The target was an arthropod peptide-methionine (R)-S-oxide reductase, an enzyme that repairs oxidised methionine in proteins. The site combined a short, largely hydrophobic helix with a neighbouring surface of strands and loops bearing aromatic, cysteine and charged side chains.

Target sequence: MYFHNRLLNLTKIARFSNKINIIVRTMSQDESVDYKADLKKRLSPIQYHVTQEKGTERAFTGKYNKTTEAGLYTCVVCNEALFTSETKFDSGCGWPAFNDVIDQKKVKLTSDTSNVGANLLLLITNPGMIRTEVQCGKCDAHLGHVFKDGPPPTGRRFCINSASMNFHPLKLDK

The starting design was a helical minibinder of 67 residues: SLERNLRRYMRNPEFRRLVIQYAAFRNNPALGRRTMRELERLLRRMGVTDEELIEDVADEVMMAVFM

Here is the predicted structure of the unmutated complex.
């Protein structure tokens, strides 16, 4: 708030506000570097590459590609619930596929224009279509992409890297 | 490099045709797998002997269509 002199107070408020902004920005950058370093320690190389570098695991290598057990899929980074087994289907494409997310607020959908001009395969396989990236809504981890070529009831195919998820089976009778 | 090799293979009209065909069969996994085997055979006929490179090319095509 204001201090002693009206003129001095306006000058002090401006300098104080700017100083606070610098301190907050510096703290955020330091935490971000420490956060990424901590992620590299607890995430496997493929989990880090997929979630933090927008990578894609090789087709048919993900551990949840053929999973049929009942349960819950969570973000590997922040544990936010993303998909249930009830929406999982066999797409035959080499990655886990879901026809819906557990709740639309749990993901962010963004236009993915990266590498469109540089990726010649995308130019001929899907001309004029921009992919829609799927990110975790809480932590922004890259998960995969969503397409409109999925099965009923939604017509959607959330194509999600196994390395972006953990699976928690339902506990039934032992 | 994989990118350099892909640019070379994309100059081949049969390679482009098979990639387009693979994408056209995205809703038919059996036809898609058949088309991918044809693509791999074409790469071998073009003189590609490195099986890891053939797998990497196949992966890039699959990613372009499905991911």
């Amino acid at each position: 708030m204001y201090f002693h002199n009206r003129l001095l107070n306006l000058t002090k408020i401006a300098r104080f506000s700017n100083k606070i902004n610098i301190i907050v920005r510096t703290m955020s950058q330091d935490e971000s570097v420490d956060y990424k370093a901590d992620l590299k320690k607890r995430l496997s190389p493929i989990q880090y590459h997929v979630t933090q570098e927008k990578g894609t695991e090789r087709a048919f290598t993900g551990k949840y590609n053929k999973t049929t057990e009942a349960g819950l899929y969570t973000c590997v980074v922040c544990n936010e619930a993303l998909f249930t087994s009830e929406t999982k289907f066999d797409s035959g494409c080499g990655w886990p596929a879901f026809n819906d997310v557990i709740d639309q607020k749990k993901v962010k959908l963004t236009s993915d224009t990266s590498n469109v001009g540089a990726n010649l395969l995308l130019l001929i396989t899907n001309p004029g279509m921009i992919r829609t990236e799927v990110q975790c809504g809480k932590c922004d981890a890259h998960l995969g992409h969503v397409f409109k070529d999925g099965p009923p009831p939604t017509g959607r195919r959330f194509c999600i890297n196994s390395a972006s998820m953990n699976f928690h089976p339902l506990k039934l009778d032992k | 490099s994989l990118e350099r090799n892909l640019r070379r293979y994309m100059r081949n009209p049969e390679f482009r045709r098979l990639v387009i065909q693979y994408a056209a069969f995205r809703n038919n996994p059996a036809l898609g797998r058949r088309t991918m085997r044809e693509l791999e055979r074409l790469l071998r006929r073009m003189g590609v002997t490195d099986e890891e490179l053939i797998e990497d090319v196949a992966d890039e095509v699959m990613m372009a269509v499905f991911m």

In the starting model, binder helices 1, 2 and 4 gathered around the target helix carrying Leu120, Leu121, Ile124 and Thr125. Helix 4 also ran past target Arg58 and placed the binder's C-terminus beside target Trp95 and Cys159. All structures and binding outcomes described here were computed, not measured. Each variant carried a single edit and was compared with its parent, the best design up to that point.

The first edit, Asp59 to Gln in binder helix 4, was predicted to improve binding. The aspartate had formed a salt bridge with target Arg58. Glutamine gave this up but still lay against Arg58, and it also contacted target Ala59 and hydrogen-bonded to its backbone, while binder Met62 reached target Phe60. The longer, neutral amide may have suited this loop because it could donate a hydrogen bond. Gln59 was carried forward.

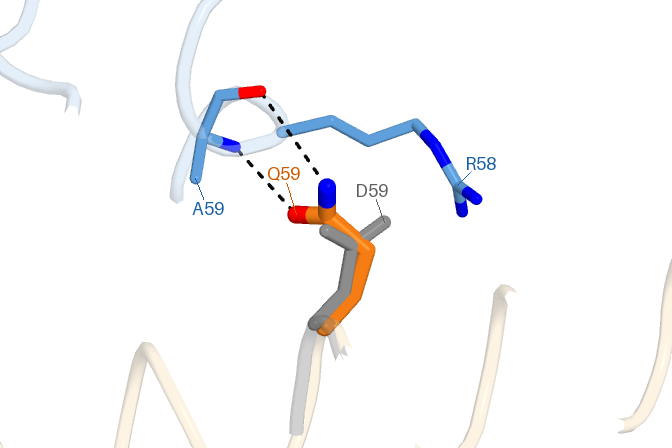
Asp59 to Gln beside target Arg58 and Ala59, with the old side chain in gray, the new one in orange and target residues in blue. Dashes in these pictures mark polar contacts in a single prediction; a bond that most other predictions lack is treated as absent in the text.

Changing Arg26 to Asp, in the loop after binder helix 2, was predicted to weaken binding greatly. The arginine had hydrogen-bonded to target Asn126 and the backbone of Thr125, whereas the variant could not be placed reliably on the target. A short carboxylate could not donate such bonds and may have been repelled by nearby target Asp149.

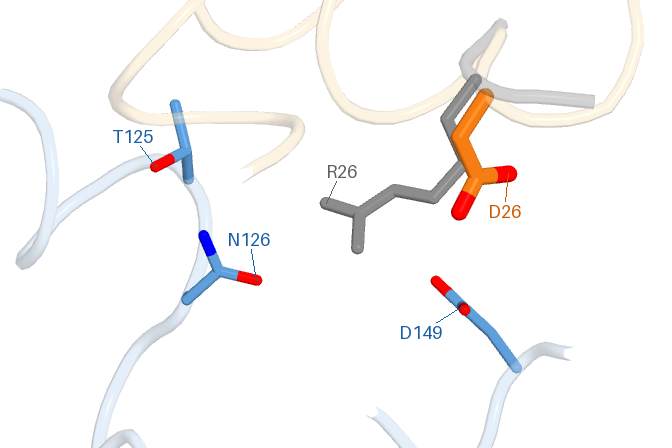
Arg26 to Asp, overlaid on the parent's pose, with target Thr125, Asn126 and Asp149.

At the binder's C-terminus, Met67 to Asn ranked far worse. The methionine side chain had rested among target Thr56, Trp95 and Cys159, with backbone hydrogen bonds linking the residue to Arg131 and His145. No dependable model of the new complex emerged, but a small polar amide was probably a poor filling for this largely nonpolar pocket.

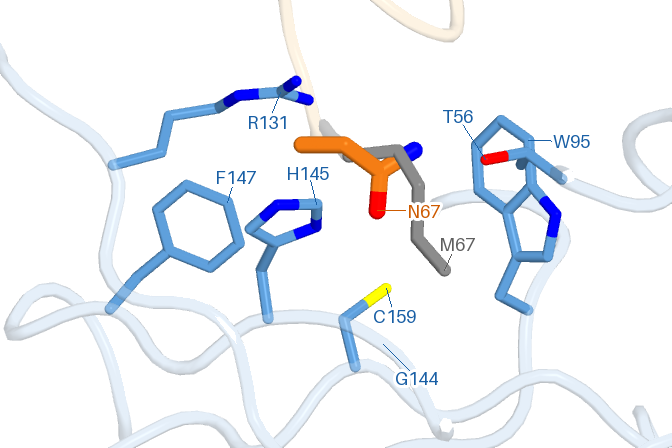
Met67 to Asn, overlaid on the parent's pose, among target residues including Thr56, Trp95, His145 and Cys159.

Predicted binding was sharply reduced by Met10 to Glu in binder helix 1. Methionine had covered target Leu120, Leu121 and Ile124, and with glutamate the binder's position became uncertain. The likely cost was that of drawing a charge out of water and setting it against aliphatic side chains.

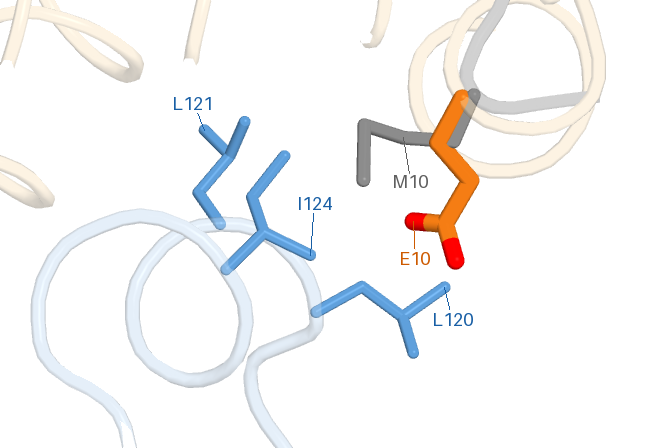
Met10 to Glu, superimposed on the parent's pose, with target Leu120, Leu121 and Ile124.

Arg7 to Phe, in the same helix, was predicted to impair binding severely. The arginine had only grazed target Leu120, and the variant had no well-defined binding mode. So slight a contact did not explain so large a loss.

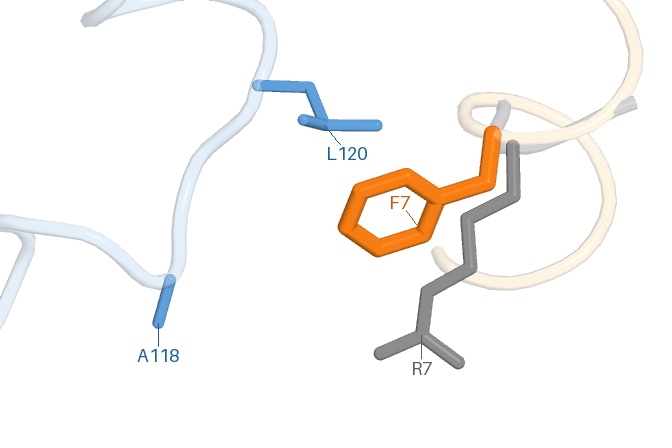
Arg7 to Phe, superimposed on the parent's pose, near target Ala118 and Leu120.

The variant with Met62 to Phe in helix 4 was predicted to bind much more weakly. Methionine had lain against target Ala59 and Phe60, but the phenylalanine variant gave no trustworthy arrangement to inspect. A rigid, wholly nonpolar ring may have fitted poorly where a flexible chain had been accommodated.

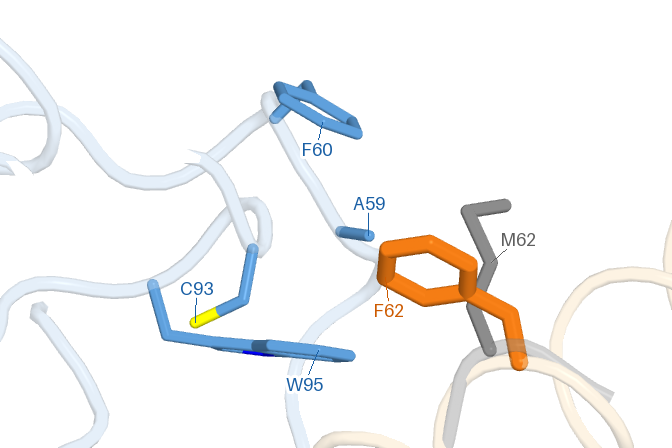
Met62 to Phe with target Ala59, Phe60, Cys93 and Trp95.

Arg26 to Lys left predicted binding essentially unchanged, and the parent was retained. In place of the hydrogen bonds to target Thr125 and Asn126, lysine formed a salt bridge with Asp149, although it also approached the like charge of target Arg157. Taken with the aspartate variant, this suggested that the binder loop needed a long, positive side chain more than any particular hydrogen bond.

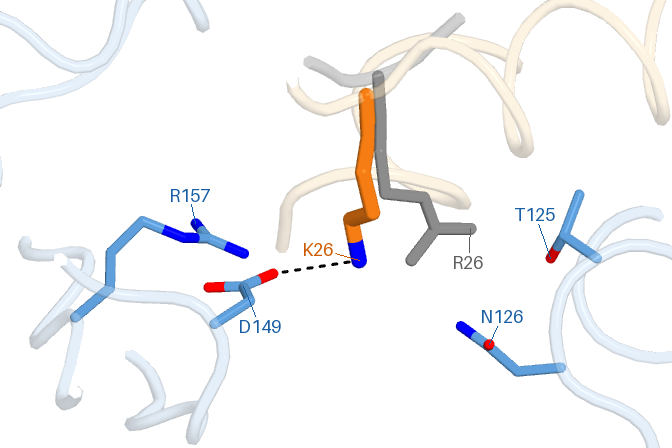
Arg26 to Lys with target Thr125, Asn126, Asp149 and Arg157.

Back in helix 1, Leu6 to Glu ranked far below the parent. The leucine had sat against target Leu121, and the edited binder could not be positioned with any certainty. As at binder position 10, the hydrophobic face of the target helix appeared to disfavor a carboxylate.

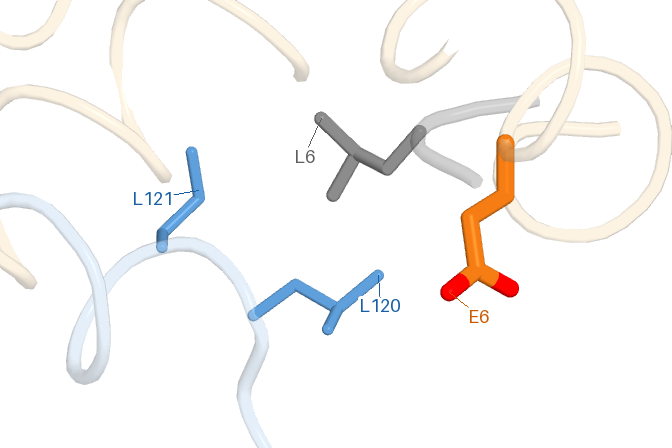
Leu6 to Glu, overlaid on the parent's pose, beside target Leu120 and Leu121.

Met67 to Phe was predicted to strengthen binding. The terminal residue kept its contacts with target Thr56, Trp95 and Cys159 and its backbone hydrogen bonds, and now extended to Gly144, His145, Ile160 and Asn161. The aromatic ring plausibly filled the pocket more completely. Elsewhere, binder Arg16 met target Ile124 and binder Arg26 paired with target Asp149, while the binder's hydrogen bonds to target Asn126 were lost. Phe67 joined Gln59 in the parent.

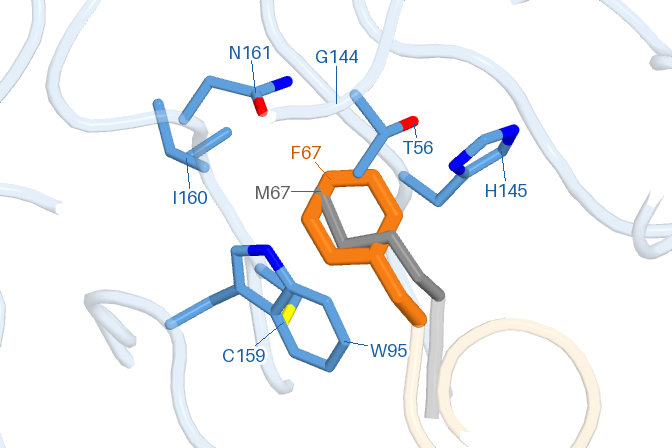
Met67 to Phe among target Thr56, Trp95, Gly144, His145, Cys159, Ile160 and Asn161.

With Ile20 to Arg in binder helix 2, predicted binding was improved. Isoleucine had scarcely reached target Ile124, whereas arginine lay against it, perhaps using its long aliphatic stem while leaving the charge in solvent. Binder Phe15 also gained contact with target Leu121, and new hydrogen bonds involving backbone atoms joined binder Glu55 to target Arg58 and binder Gln59 to target Glu57. The benefit may therefore have been partly indirect. This variant became the parent.

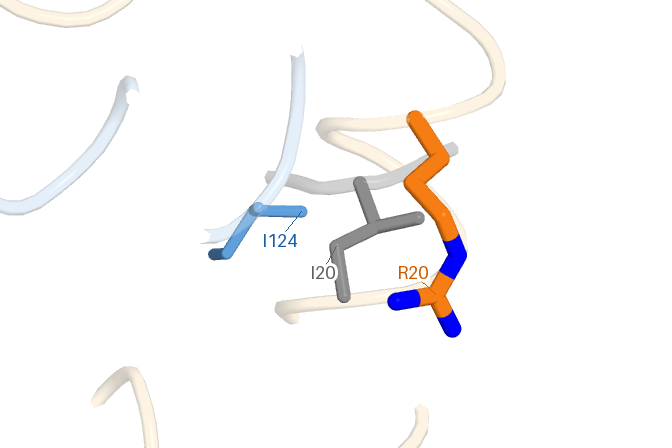
Ile20 to Arg beside target Ile124.

Ala30 to Arg, in binder helix 3, ranked about level with the parent and was not kept. Neither side chain made a lasting contact with the target, which was consistent with a position outside the interface. Binder Met62 lost a contact with target Trp95 at no evident cost.

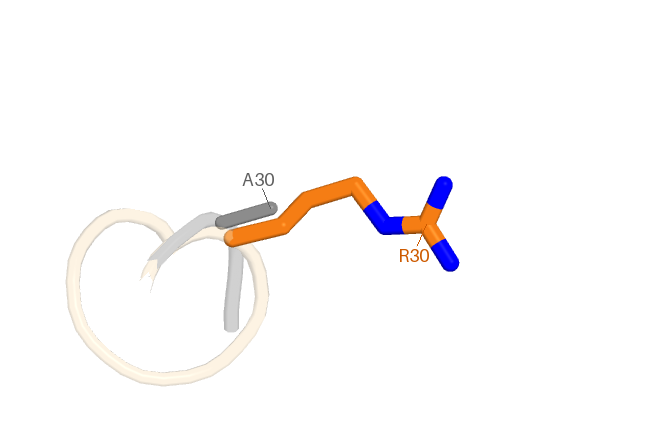
Ala30 to Arg, with no target residue near enough to be drawn.

The edit Asp56 to Tyr in helix 4 made little difference to predicted binding, so aspartate stayed. Its salt bridge with target Arg58 was lost in the variant, and tyrosine merely brushed target Gly117. However, binder Glu55 exchanged its backbone hydrogen bond to Arg58 for a salt bridge, so a neighbouring acid may have compensated.

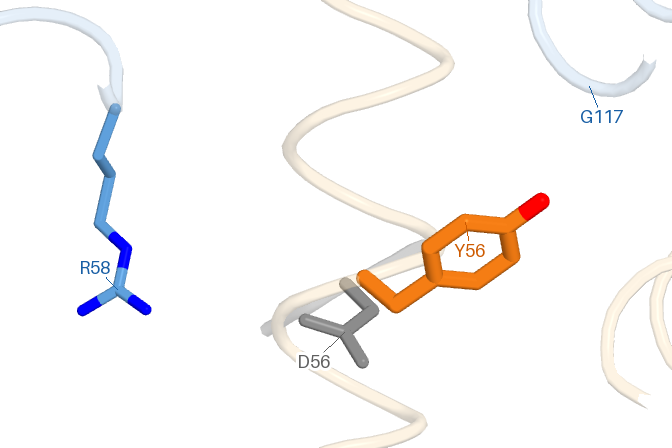
Asp56 to Tyr with target Arg58 and Gly117.

The variant carrying Met62 to His was predicted to bind more tightly. In this parent, methionine had contacted target Ala59 and Trp95. Histidine instead lay against Phe60 and Trp95 and hydrogen-bonded to the backbone of Cys93. Its smaller, polar ring could offer a bond that phenylalanine could not, which may explain their opposite outcomes, although the two were tried in different parents.

Further away, binder Glu3 and Arg7 gained hydrogen bonds to the backbone of target Gly117 and Asn115, respectively, and binder Met63 reached target Ala118. Binder Phe66 lost contact with target Trp95, as did Phe67 with target Ile160. His62 was carried forward.

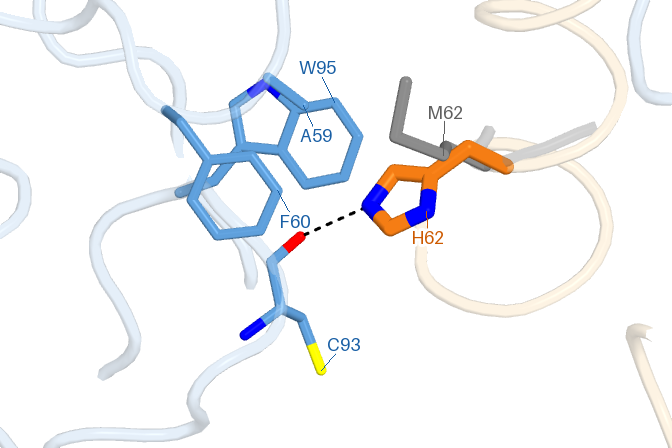
Met62 to His with target Ala59, Phe60, Cys93 and Trp95.

Met10 to Glu, applied this time to the new parent, was predicted to impair binding. Glutamate remained against target Leu120 and Leu121 but no longer reached Ile124. Binder Glu3 and Leu6 also lost contacts with the target loop at Val116 and Gly117, despite some gains in helices 2 and 4. The penalty was milder than before, possibly because the rest of the interface now held the binder in place, but methionine was still preferred.

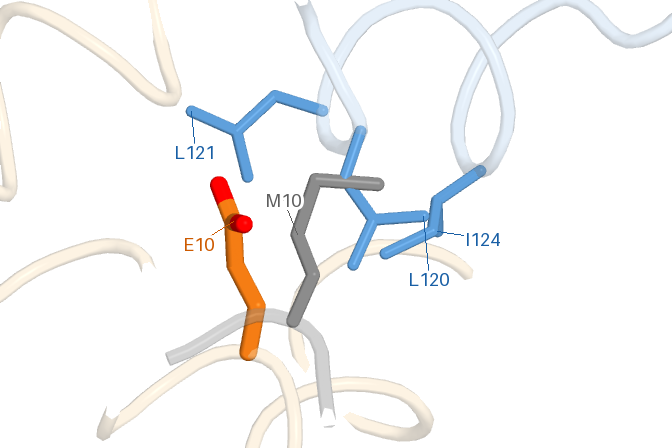
Met10 to Glu beside target Leu120, Leu121 and Ile124.

Predicted binding was about the same after Met63 to Glu in helix 4, and the edit was not adopted. Glutamate preserved the contacts with target Thr56 and Trp95 but not Ala118. Binder Phe67 regained target Ile160, while binder Glu3 lost its hydrogen bond to target Gly117. Unlike positions 6 and 10, this position tolerated an acid, perhaps because the charged tip could stay solvated.

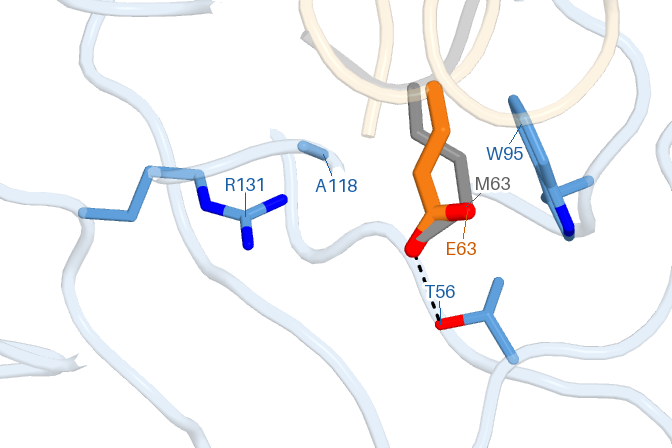
Met63 to Glu with target Thr56, Trp95, Ala118 and Arg131.

Arg7 to Lys in helix 1 ranked alongside the parent, which was again retained. Lysine kept the contact with target Leu120 but lacked the hydrogen bond to the backbone of Asn115, and binder Met63 drew away from target Ala118. That hydrogen bond thus seemed dispensable. Given the earlier phenylalanine result, a flexible, basic side chain may have been what mattered.

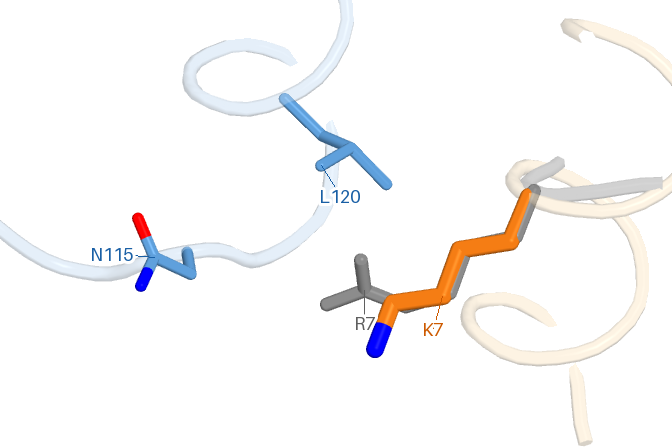
Arg7 to Lys near target Asn115 and Leu120.

Phe67 to Ile at the C-terminus was predicted to weaken binding and was set aside. Isoleucine still touched target Trp95 and Cys159 and added Phe147, but it lost Thr56, Gly144 and His145, including the backbone hydrogen bond to His145. Hydrophobicity alone appeared insufficient, since the shorter, branched side chain probably could not span the pocket.

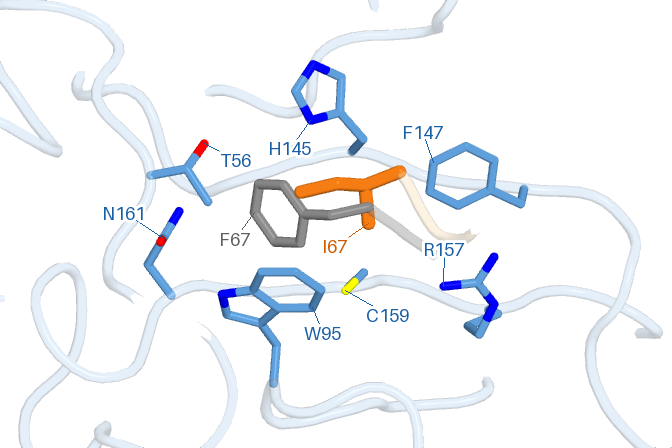
Phe67 to Ile among target Thr56, Trp95, His145, Phe147, Arg157, Cys159 and Asn161.

The best design overall combined Asp59 to Gln, Met67 to Phe, Ile20 to Arg and Met62 to His. It ranked far better than the starting design, and its interface was predicted with confidence.

Final sequence: SLERNLRRYMRNPEFRRLVRQYAAFRNNPALGRRTMRELERLLRRMGVTDEELIEDVAQEVHMAVFF

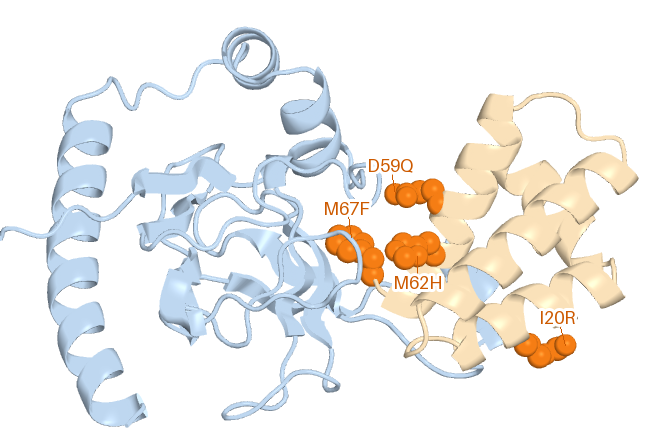
The final complex, with the target in pale blue, the binder in pale orange and the side chains that differ from the start as orange spheres.

Taken together, the predictions favored a binder that covered two nonpolar regions of the target. The pocket lined by target Thr56, Trp95, His145 and Cys159 was best served by an aromatic ring at binder position 67, where phenylalanine outranked methionine and isoleucine, and asparagine was strongly disfavored. The target helix bearing Leu120, Leu121 and Ile124 favored hydrophobic side chains at binder positions 6 and 10, supported by one long enough to reach Ile124 from position 20.

Around these regions, the predictions favored polar groups able to bond to the target's loop backbone, namely glutamine at binder position 59 and histidine at 62, together with arginine or lysine at 7 and 26. Positions 30, 56 and 63 tolerated the one replacement tried at each. The choices to avoid, in these models, were acids at 6, 10 and 26, phenylalanine at 7 and 62, and a small polar or short branched side chain at 67.